This tutorial looks at a small three-helix binder of 82 residues, designed against CusF, a cation efflux system protein from Enterobacterales that carries copper and silver ions in the periplasm. Every structure and every outcome below is computed, none is measured, and whether any of these designs really binds is unknown.

Target, CusF: MKKALQVAMFSLFTVIGFNAQANEHHHETMSEAQPQVISATGVVKGVDLESKKITIHHDPIAAVNWPEMTMRFTITPQTKMSEIKTGDKVAFNFVQQGNLSLLQDIKVSQ

Starting design, the first baseline: QSEEEALREFKRFMRLTKQAWLNLESLKDAAKLLRSLKKRAKYYAKKGDPYKAYMYREAHKYFLKEYKKAKKAEKAAKKASQ

Predicted complex (target, then binder):
Amino acid sequence: MKKALQVAMFSLFTVIGFNAQANEHHHETMSEAQPQVISATGVVKGVDLESKKITIHHDPIAAVNWPEMTMRFTITPQTKMSEIKTGDKVAFNFVQQGNLSLLQDIKVSQ
Amino acid sequence: QSEEEALREFKRFMRLTKQAWLNLESLKDAAKLLRSLKKRAKYYAKKGDPYKAYMYREAHKYFLKEYKKAKKAEKAAKKASQ
Repeated sequence: MKKALQVAMFSLFTVIGFNAQANEHHHETMSEAQPQVISATGVVKGVDLESKKITIHHDPIAAVNWPEMTMRFTITPQTKMSEIKTGDKVAFNFVQQGNLSLLQDIKVSQ
Repeated sequence: QSEEEALREFKRFMRLTKQAWLNLESLKDAAKLLRSLKKRAKYYAKKGDPYKAYMYREAHKYFLKEYKKAKKAEKAAKKASQ
């Protein structure tokens, strides 16, 4: 039930938001900067290695003016990670690339 | 901070936040983002920075539209799964 709702919301976001976003905004990124690494801390809410996702309730991120939020981060073959489980307090670094928040590294901080 | 620097920072904020929007766990997180944008617009209005106040009011308008679309889609998805 909760998973079906989240999947439906994510799928609809991706299809609708991606098309509208591509039509409205890609011309603004002509001088797109290099991927900037964003540093954050938070608590792991879920780990799904099959889909390559770690769900983290991150603390406010002043560098990008974001409040605390729960976001899905993507693991890549280049991600440097320690053993991570739900409930862990973590420090991590990520970049925003395309429609994904790509983990550069993540480790338990407490 | 110059107006040019403020605009550059805001454009970066909008780009990064639009990208992050697709990775939010739930509509609760989207609502939290909306509230933070409104608070920020009020903060800058009180500080006498009408330029940043306007920028964050426009950001709030943008993500409110996206939030409403997402809520409509969520309702449709729930109805379809019943």

In the model, the binder's first helix and the loop after it do most of the work. Leu16 and Gln19 pack on the target's Gln96, Ala20 on its Trp66 and Met71, and Leu22 on its Phe13 and Asn99. Thr17 hydrogen-bonds to Trp66, and Asn23 bonds to Arg72, Asn99 and Ser101. In the loop, Leu24 packs on Met69, while Glu25 pairs with Thr70 through its backbone and forms a salt bridge with Arg72. The second helix adds Leu33 and Ser36 on Pro67, and Arg40 at Asn65. The third helix hardly takes part.

Each mutant below is compared with the baseline, the best design up to that point. Try to guess each answer before reading it.

Would the Glu25His, Glu74Gln, Ala77Phe mutant bind the target better or worse than the baseline?

Prediction: Much worse than the baseline. In the loop, His25 keeps the backbone pairing with the target's Thr70 and also packs on Thr55, but the salt bridge with Arg72 is gone. Histidine lacks glutamate's firm negative charge, which may be part of the cost. On the third helix, residue 74 loses its packing on the target's Leu5, and residue 77 has no lasting contact before or after.

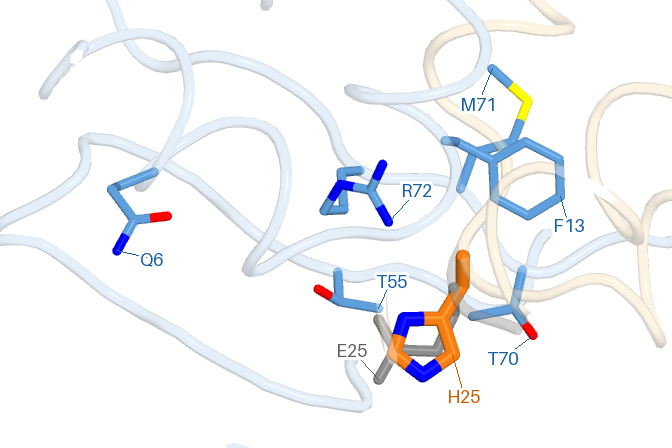
Glu25His in close-up, with the old side chain gray, the new one orange and target residues including Thr55, Thr70 and Arg72 blue. Dashes in these pictures mark polar contacts in a single prediction; some don't hold up in repeat predictions, and the text doesn't count them.

Say whether Gln19Asp with Leu24Pro hurts or helps the binder's binding to the target.

Prediction: Hurts, by a large margin. In the baseline, Gln19 on the first helix packs on the target's Gln96, and Leu24 in the loop packs on Met69 and bonds to Arg72 through its backbone. For the mutant, the model settles on no reliable pose, so no new contacts can be read. Proline has no backbone N-H to offer and stiffens the chain, which may suit this loop badly.

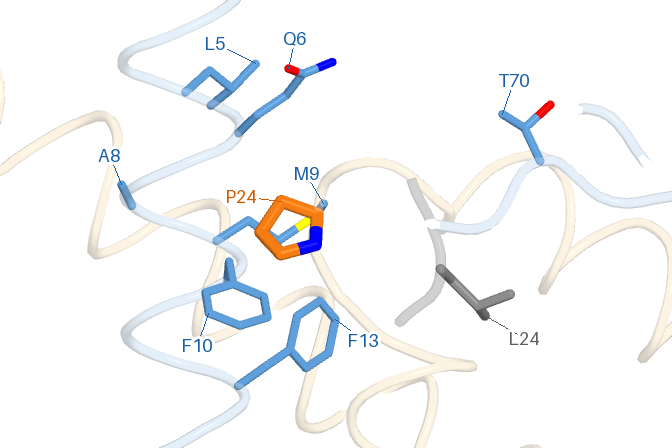
Leu24Pro laid onto the earlier design's pose, near the target's Met9, Phe13 and Thr70.

Does Glu25Lys together with Arg40Lys bring about stronger binding than the baseline's?

Prediction: No, binding weakens. Lys25 still pairs with the target's Thr70, but the salt bridge with Arg72 is lost. A likely reason is charge, since lysine and Arg72 are both positive. On the second helix, Arg40 gives up its hydrogen bond to the backbone of Asn65, and Lys40 makes no lasting contact in its place. The two changes are not separated here.

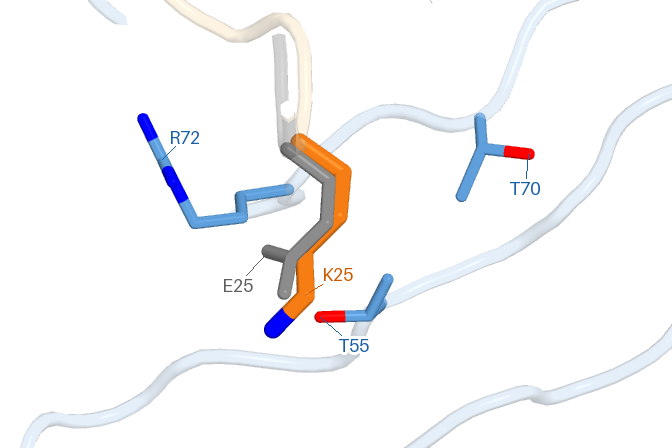
Glu25Lys, with the old binder laid onto the new pose, beside the target's Thr55, Thr70 and Arg72.

Would the Gln19Tyr, Leu27Lys, Lys32Ile mutant bind better or worse than the baseline?

Prediction: Much worse than the baseline. Tyr19 actually reaches more of the target, packing on Asn99 as well as Gln96. On the second helix, residue 32 moves from the target's Glu68 to Pro67. Isoleucine cannot offer Glu68 the positive charge that lysine does, which may matter. Residue 27 touches nothing lasting either way, and Leu22 loses its packing on the target's Phe13.

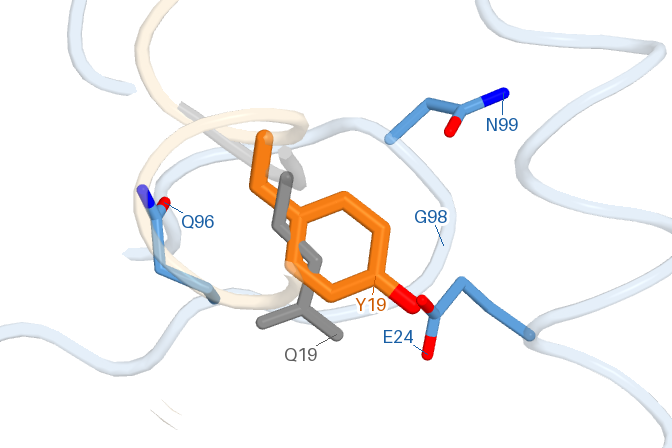
Gln19Tyr in close-up, with the target's Gln96, Gly98 and Asn99.

Say whether Lys18Ala with Leu27Ala hurts or helps the binder's binding.

Prediction: Hurts, and strongly. Yet neither residue, one on the first helix and one on the second, has a lasting contact with the target before or after. The pose shifts, but the contacts do not explain the size of the drop.

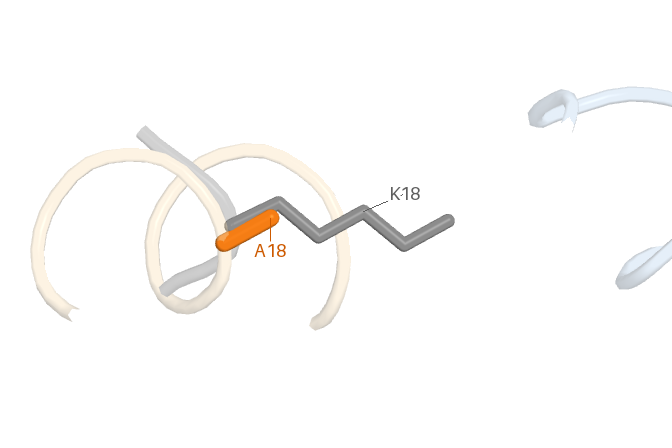
Lys18Ala, with the old binder laid onto the new pose and no target residue close enough to be drawn.

Does the Leu16Val, Ala20Glu, Leu27Lys mutant bind more strongly than the baseline?

Prediction: No, binding weakens a great deal. Leu16 and Ala20 both sit on the first helix. The baseline has Leu16 against the target's Gln96 and Ala20 against Trp66 and Met71, while Leu27 stands clear of the target. The mutant yields no pose worth trusting. Glu20 would put a larger, charged side chain where a small one meets nonpolar residues, a plausible cause that this mixed mutant cannot isolate.

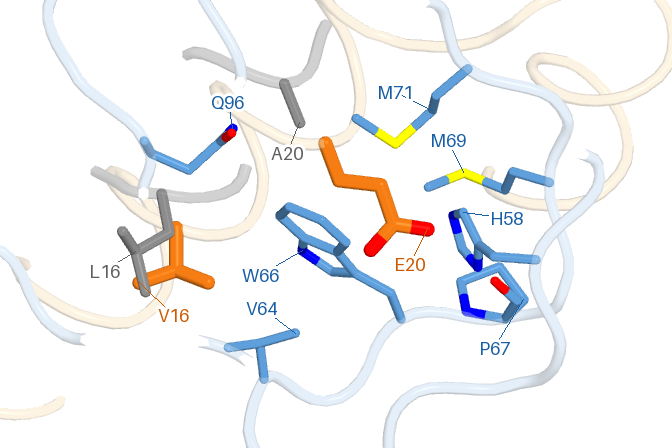
Ala20Glu and Leu16Val laid onto the earlier design's pose, near the target's Val64, Trp66, Met71 and Gln96.

Would the Leu16Tyr, Leu24Ser, Tyr62Thr mutant bind better or worse than the baseline?

Prediction: Neither; about the same, so the baseline stays. Tyr16 packs on the target's Ile38, Val64 and Gln96, and its backbone now bonds to Trp66. Ser24 keeps its backbone bond to Arg72 but loses the packing on Met69, as might be expected of a small, polar side chain. Residue 62, on the third helix, has no lasting contact either way. Elsewhere, Gln19 gains contacts with Trp66 and Ser101, while Thr17 and Asn23 each lose a hydrogen bond. Gains and losses may roughly cancel.

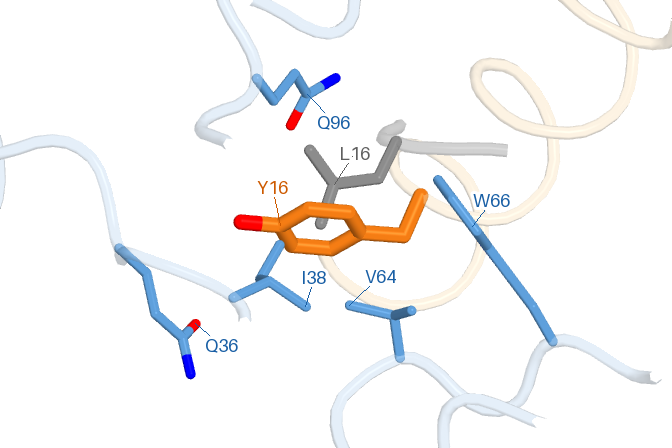
Leu16Tyr, with the old binder laid onto the new pose, near the target's Ile38, Val64, Trp66 and Gln96.

Say whether Gln19Leu, Ala20Val and Leu24Lys together hurt or help binding.

Prediction: They hurt it badly. Leu19 leaves the target's Gln96 for Asn99 and Leu100. Val20 keeps Met71 but trades Trp66 for Met69. Lys24 loses both its packing on Met69 and its backbone bond, and only grazes Arg72; two positive charges there are a poor match, which may contribute. Leu16 also loses its contacts with Gln96.

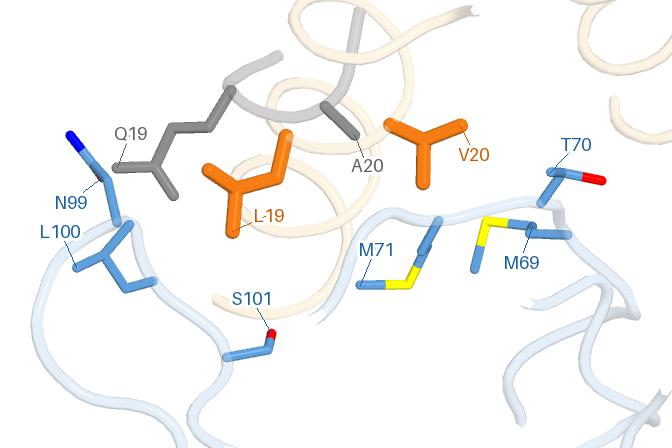
Gln19Leu and Ala20Val, with the old binder laid onto the new pose, near the target's Met69, Met71, Asn99 and Leu100.

Does the Lys11Arg, Trp21Phe, Glu25Asp mutant bring about stronger binding than the baseline's?

Prediction: Yes, stronger binding results. Asp25 keeps the pairing with the target's Thr70 and the salt bridge with Arg72, adding packing on Thr55 and a backbone bond to Arg72. Aspartate is shorter than glutamate but has the same charge, which may be why the salt bridge survives. Residues 11 and 21, on the first helix, have no lasting contact before or after. Glu9 gains a hydrogen bond to Asn65, and the binder's Phe13 now packs on Trp66. No single substitution can claim the credit. All three are carried forward into the new baseline.

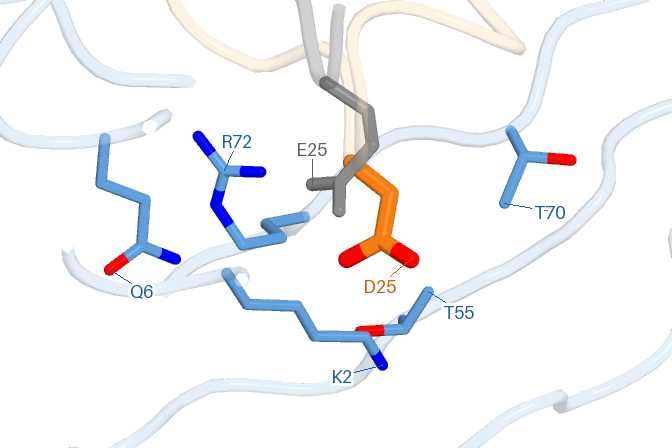
Glu25Asp in close-up, with the target's Thr55, Thr70 and Arg72.

Would the Leu22Glu, Ser36Tyr mutant bind better or worse than this new baseline?

Prediction: Worse than the baseline. Glu22, late in the first helix, still packs on the target's Asn99 and now meets its Phe13 too. A charged side chain is a doubtful partner for that aromatic ring. Tyr36, on the second helix, stays on Pro67 as serine did. Meanwhile Glu9 loses its bond to Asn65, and Arg12 its bond to the backbone of Ala63.

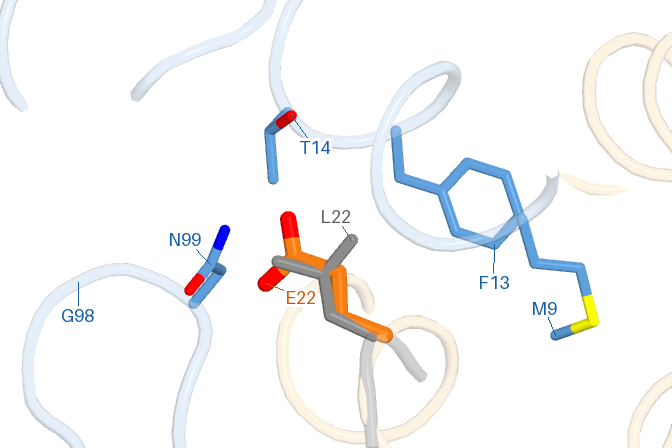
Leu22Glu in close-up, with the target's Phe13, Gly98 and Asn99.

Say whether Thr17Ile with Asp29Ser hurts or helps the binder's binding.

Prediction: Helps. On the first helix, Thr17 gives the target's Trp66 a hydrogen bond; Ile17 packs on it instead. A larger, nonpolar side chain plausibly suits that broad aromatic surface. Residue 29, on the second helix, only brushes Thr70 before and after. The gain comes even though Asp25 loses its salt bridge with Arg72. The pair is not split, so its shares are unknown. Both substitutions join the baseline.

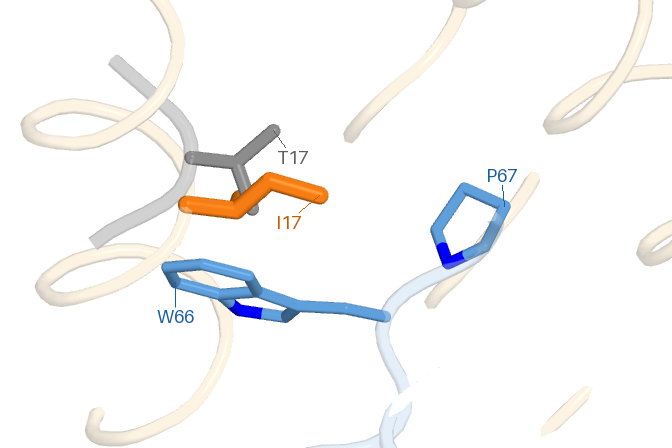
Thr17Ile in close-up, with the target's Trp66 and Pro67.

Does the Arg12Met, Leu22Phe, Arg40Lys mutant bind more strongly than the baseline?

Prediction: No, binding weakens greatly. Phe22 touches more of the target, adding Phe10 and Leu100 to Asn99. But Met12, being nonpolar, cannot replace arginine's hydrogen bond to Gln36, and Lys40 holds neither the backbone of Asn65 nor Pro67. Those losses may outweigh the larger ring's contacts.

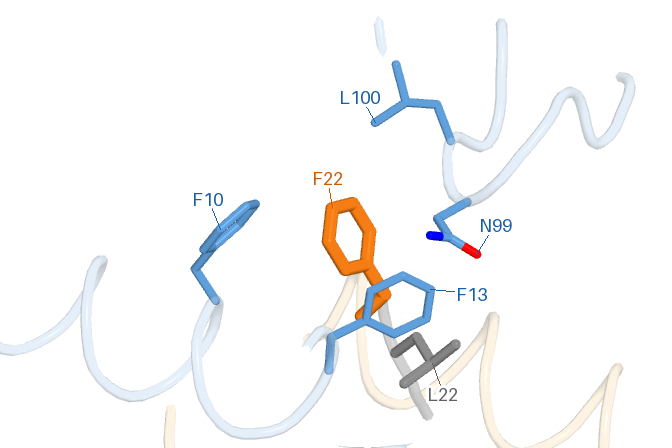
Leu22Phe in close-up, with the target's Phe10, Phe13, Asn99 and Leu100.

Would the Asn23Tyr, Ser29Glu mutant bind better or worse than the baseline?

Prediction: Much worse than the baseline. Asn23, at the end of the first helix, pairs with the target's Arg72 through its backbone, bonds to Asn99 and Ser101, and packs on Leu100. With Tyr23 and Glu29, the model finds no dependable pose. Tyrosine is far bulkier than asparagine, which may not fit so closely engaged a spot, though Glu29 could share the blame.

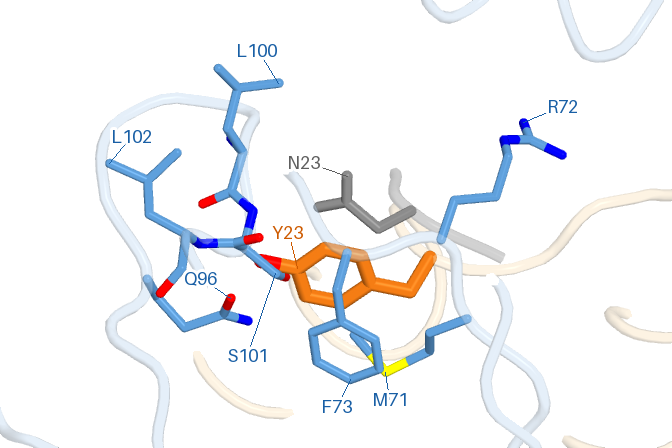
Asn23Tyr laid onto the earlier design's pose, near the target's Arg72, Leu100 and Ser101.

Say whether Phe13His, Leu24Ala and Tyr54Phe together hurt or help binding.

Prediction: They hurt it severely. Phe13 of the binder packs on the target's Asn65 and Trp66; His13 merely grazes Asn65. Ala24 keeps the backbone bond to Arg72 but loses Met69, probably because its side chain is so small. Residue 54, on the third helix, has no lasting contact either way. Hydrogen bonds from Glu9 and Arg12 vanish too.

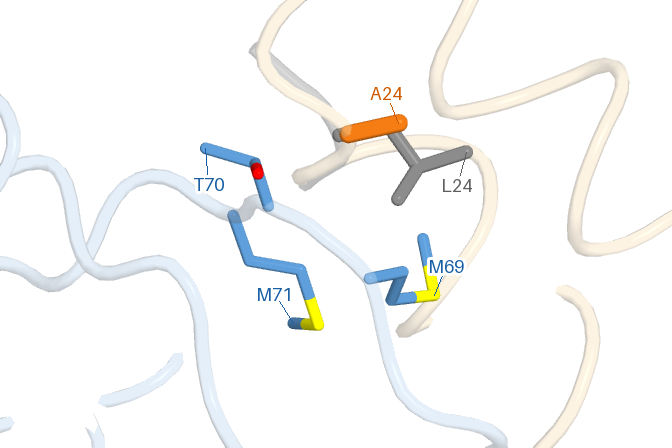
Leu24Ala in close-up, with the target's Met69, Thr70 and Met71.

Does the Asp25Tyr, Ala70Leu, Glu74Met mutant bring about stronger binding than the baseline's?

Prediction: No, binding weakens sharply. Asp25 packs on the target's Thr55 and Thr70 and bonds to Thr70 and Arg72 through its backbone. On the third helix, Ala70 just reaches Met9, and Glu74 has no lasting contact. The mutant's pose is too uncertain to interpret. Tyr25 brings bulk and removes the negative charge near Arg72, either of which may count against it.

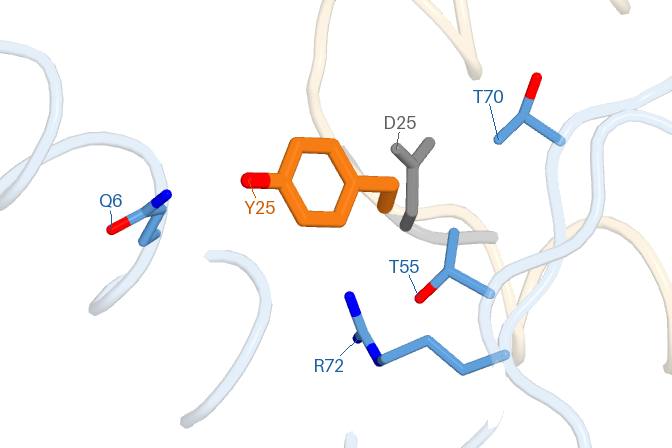
Asp25Tyr laid onto the earlier design's pose, near the target's Thr55, Thr70 and Arg72.

Would the Phe21Met, Leu33Tyr, Ala70Phe mutant bind better or worse than the baseline?

Prediction: Much worse than the baseline. Tyr33, on the second helix, packs on the target's Pro67 and Met69 just as leucine does. Met21 drops a faint touch on the target's Phe13, and Phe70 shifts a faint touch from Met9 to Leu12. The clearer losses lie elsewhere: Glu9 and Arg12 lose hydrogen bonds, and the binder's Phe13 leaves Trp66. Why these substitutions cause that, the contacts do not say.

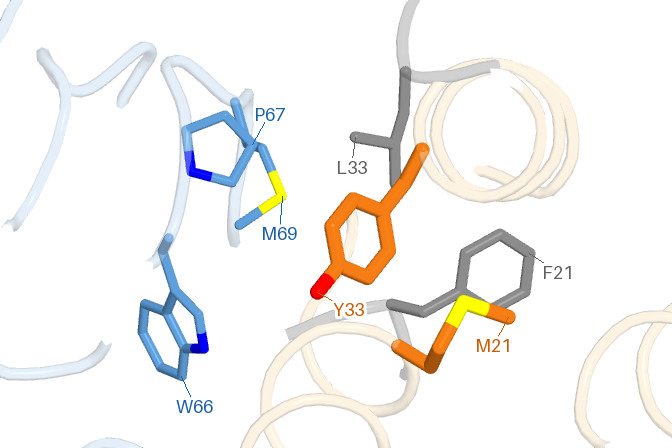
Leu33Tyr and Phe21Met in close-up, with the target's Trp66, Pro67 and Met69.

The best design overall is therefore the baseline carrying Lys11Arg, Thr17Ile, Trp21Phe, Glu25Asp and Asp29Ser, predicted to bind far better than the starting design.

Final design: QSEEEALREFRRFMRLIKQAFLNLDSLKSAAKLLRSLKKRAKYYAKKGDPYKAYMYREAHKYFLKEYKKAKKAEKAAKKASQ

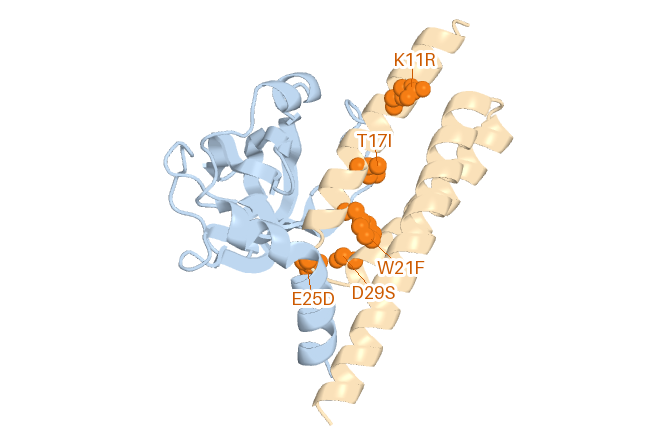
The whole final complex, with the target pale blue, the binder pale orange and the side chains that differ from the start shown as orange spheres.

What does this target want from a binder? The predictions favor a first helix whose nonpolar side chains meet the target's Trp66 and its neighbors: Phe13, Leu16, Ile17 and a small Ala20. Tyrosine at 16 appears tolerable in one mixed mutant. Gln19, Leu22 and Asn23 look best kept, since every mutant that changes them does worse, though always with other substitutions alongside.

In the loop, the predictions favor a short acidic residue at 25, beside Thr70 and Arg72. Histidine, lysine and tyrosine there all appear in weaker mutants, yet the salt bridge itself is not essential, because the final design lacks it. Leu24 covers Met69; serine there comes out even in one mixture, while proline, lysine and alanine sit in much weaker ones.

On the second helix, Leu33 and Ser36 rest on Pro67, and Arg40 holds the backbone of Asn65, a role lysine does not fill in either mutant that tries it. Arg12 and Glu9 add polar anchors at Gln36 and Asn65. The predictions advise against charge or bulk at Ala20, and against assuming that more contact means stronger binding: Tyr19 and Phe22 both reach more of the target in mutants predicted to be much weaker. Residues without contacts deserve care too, as the Lys18Ala, Leu27Ala mutant suggests.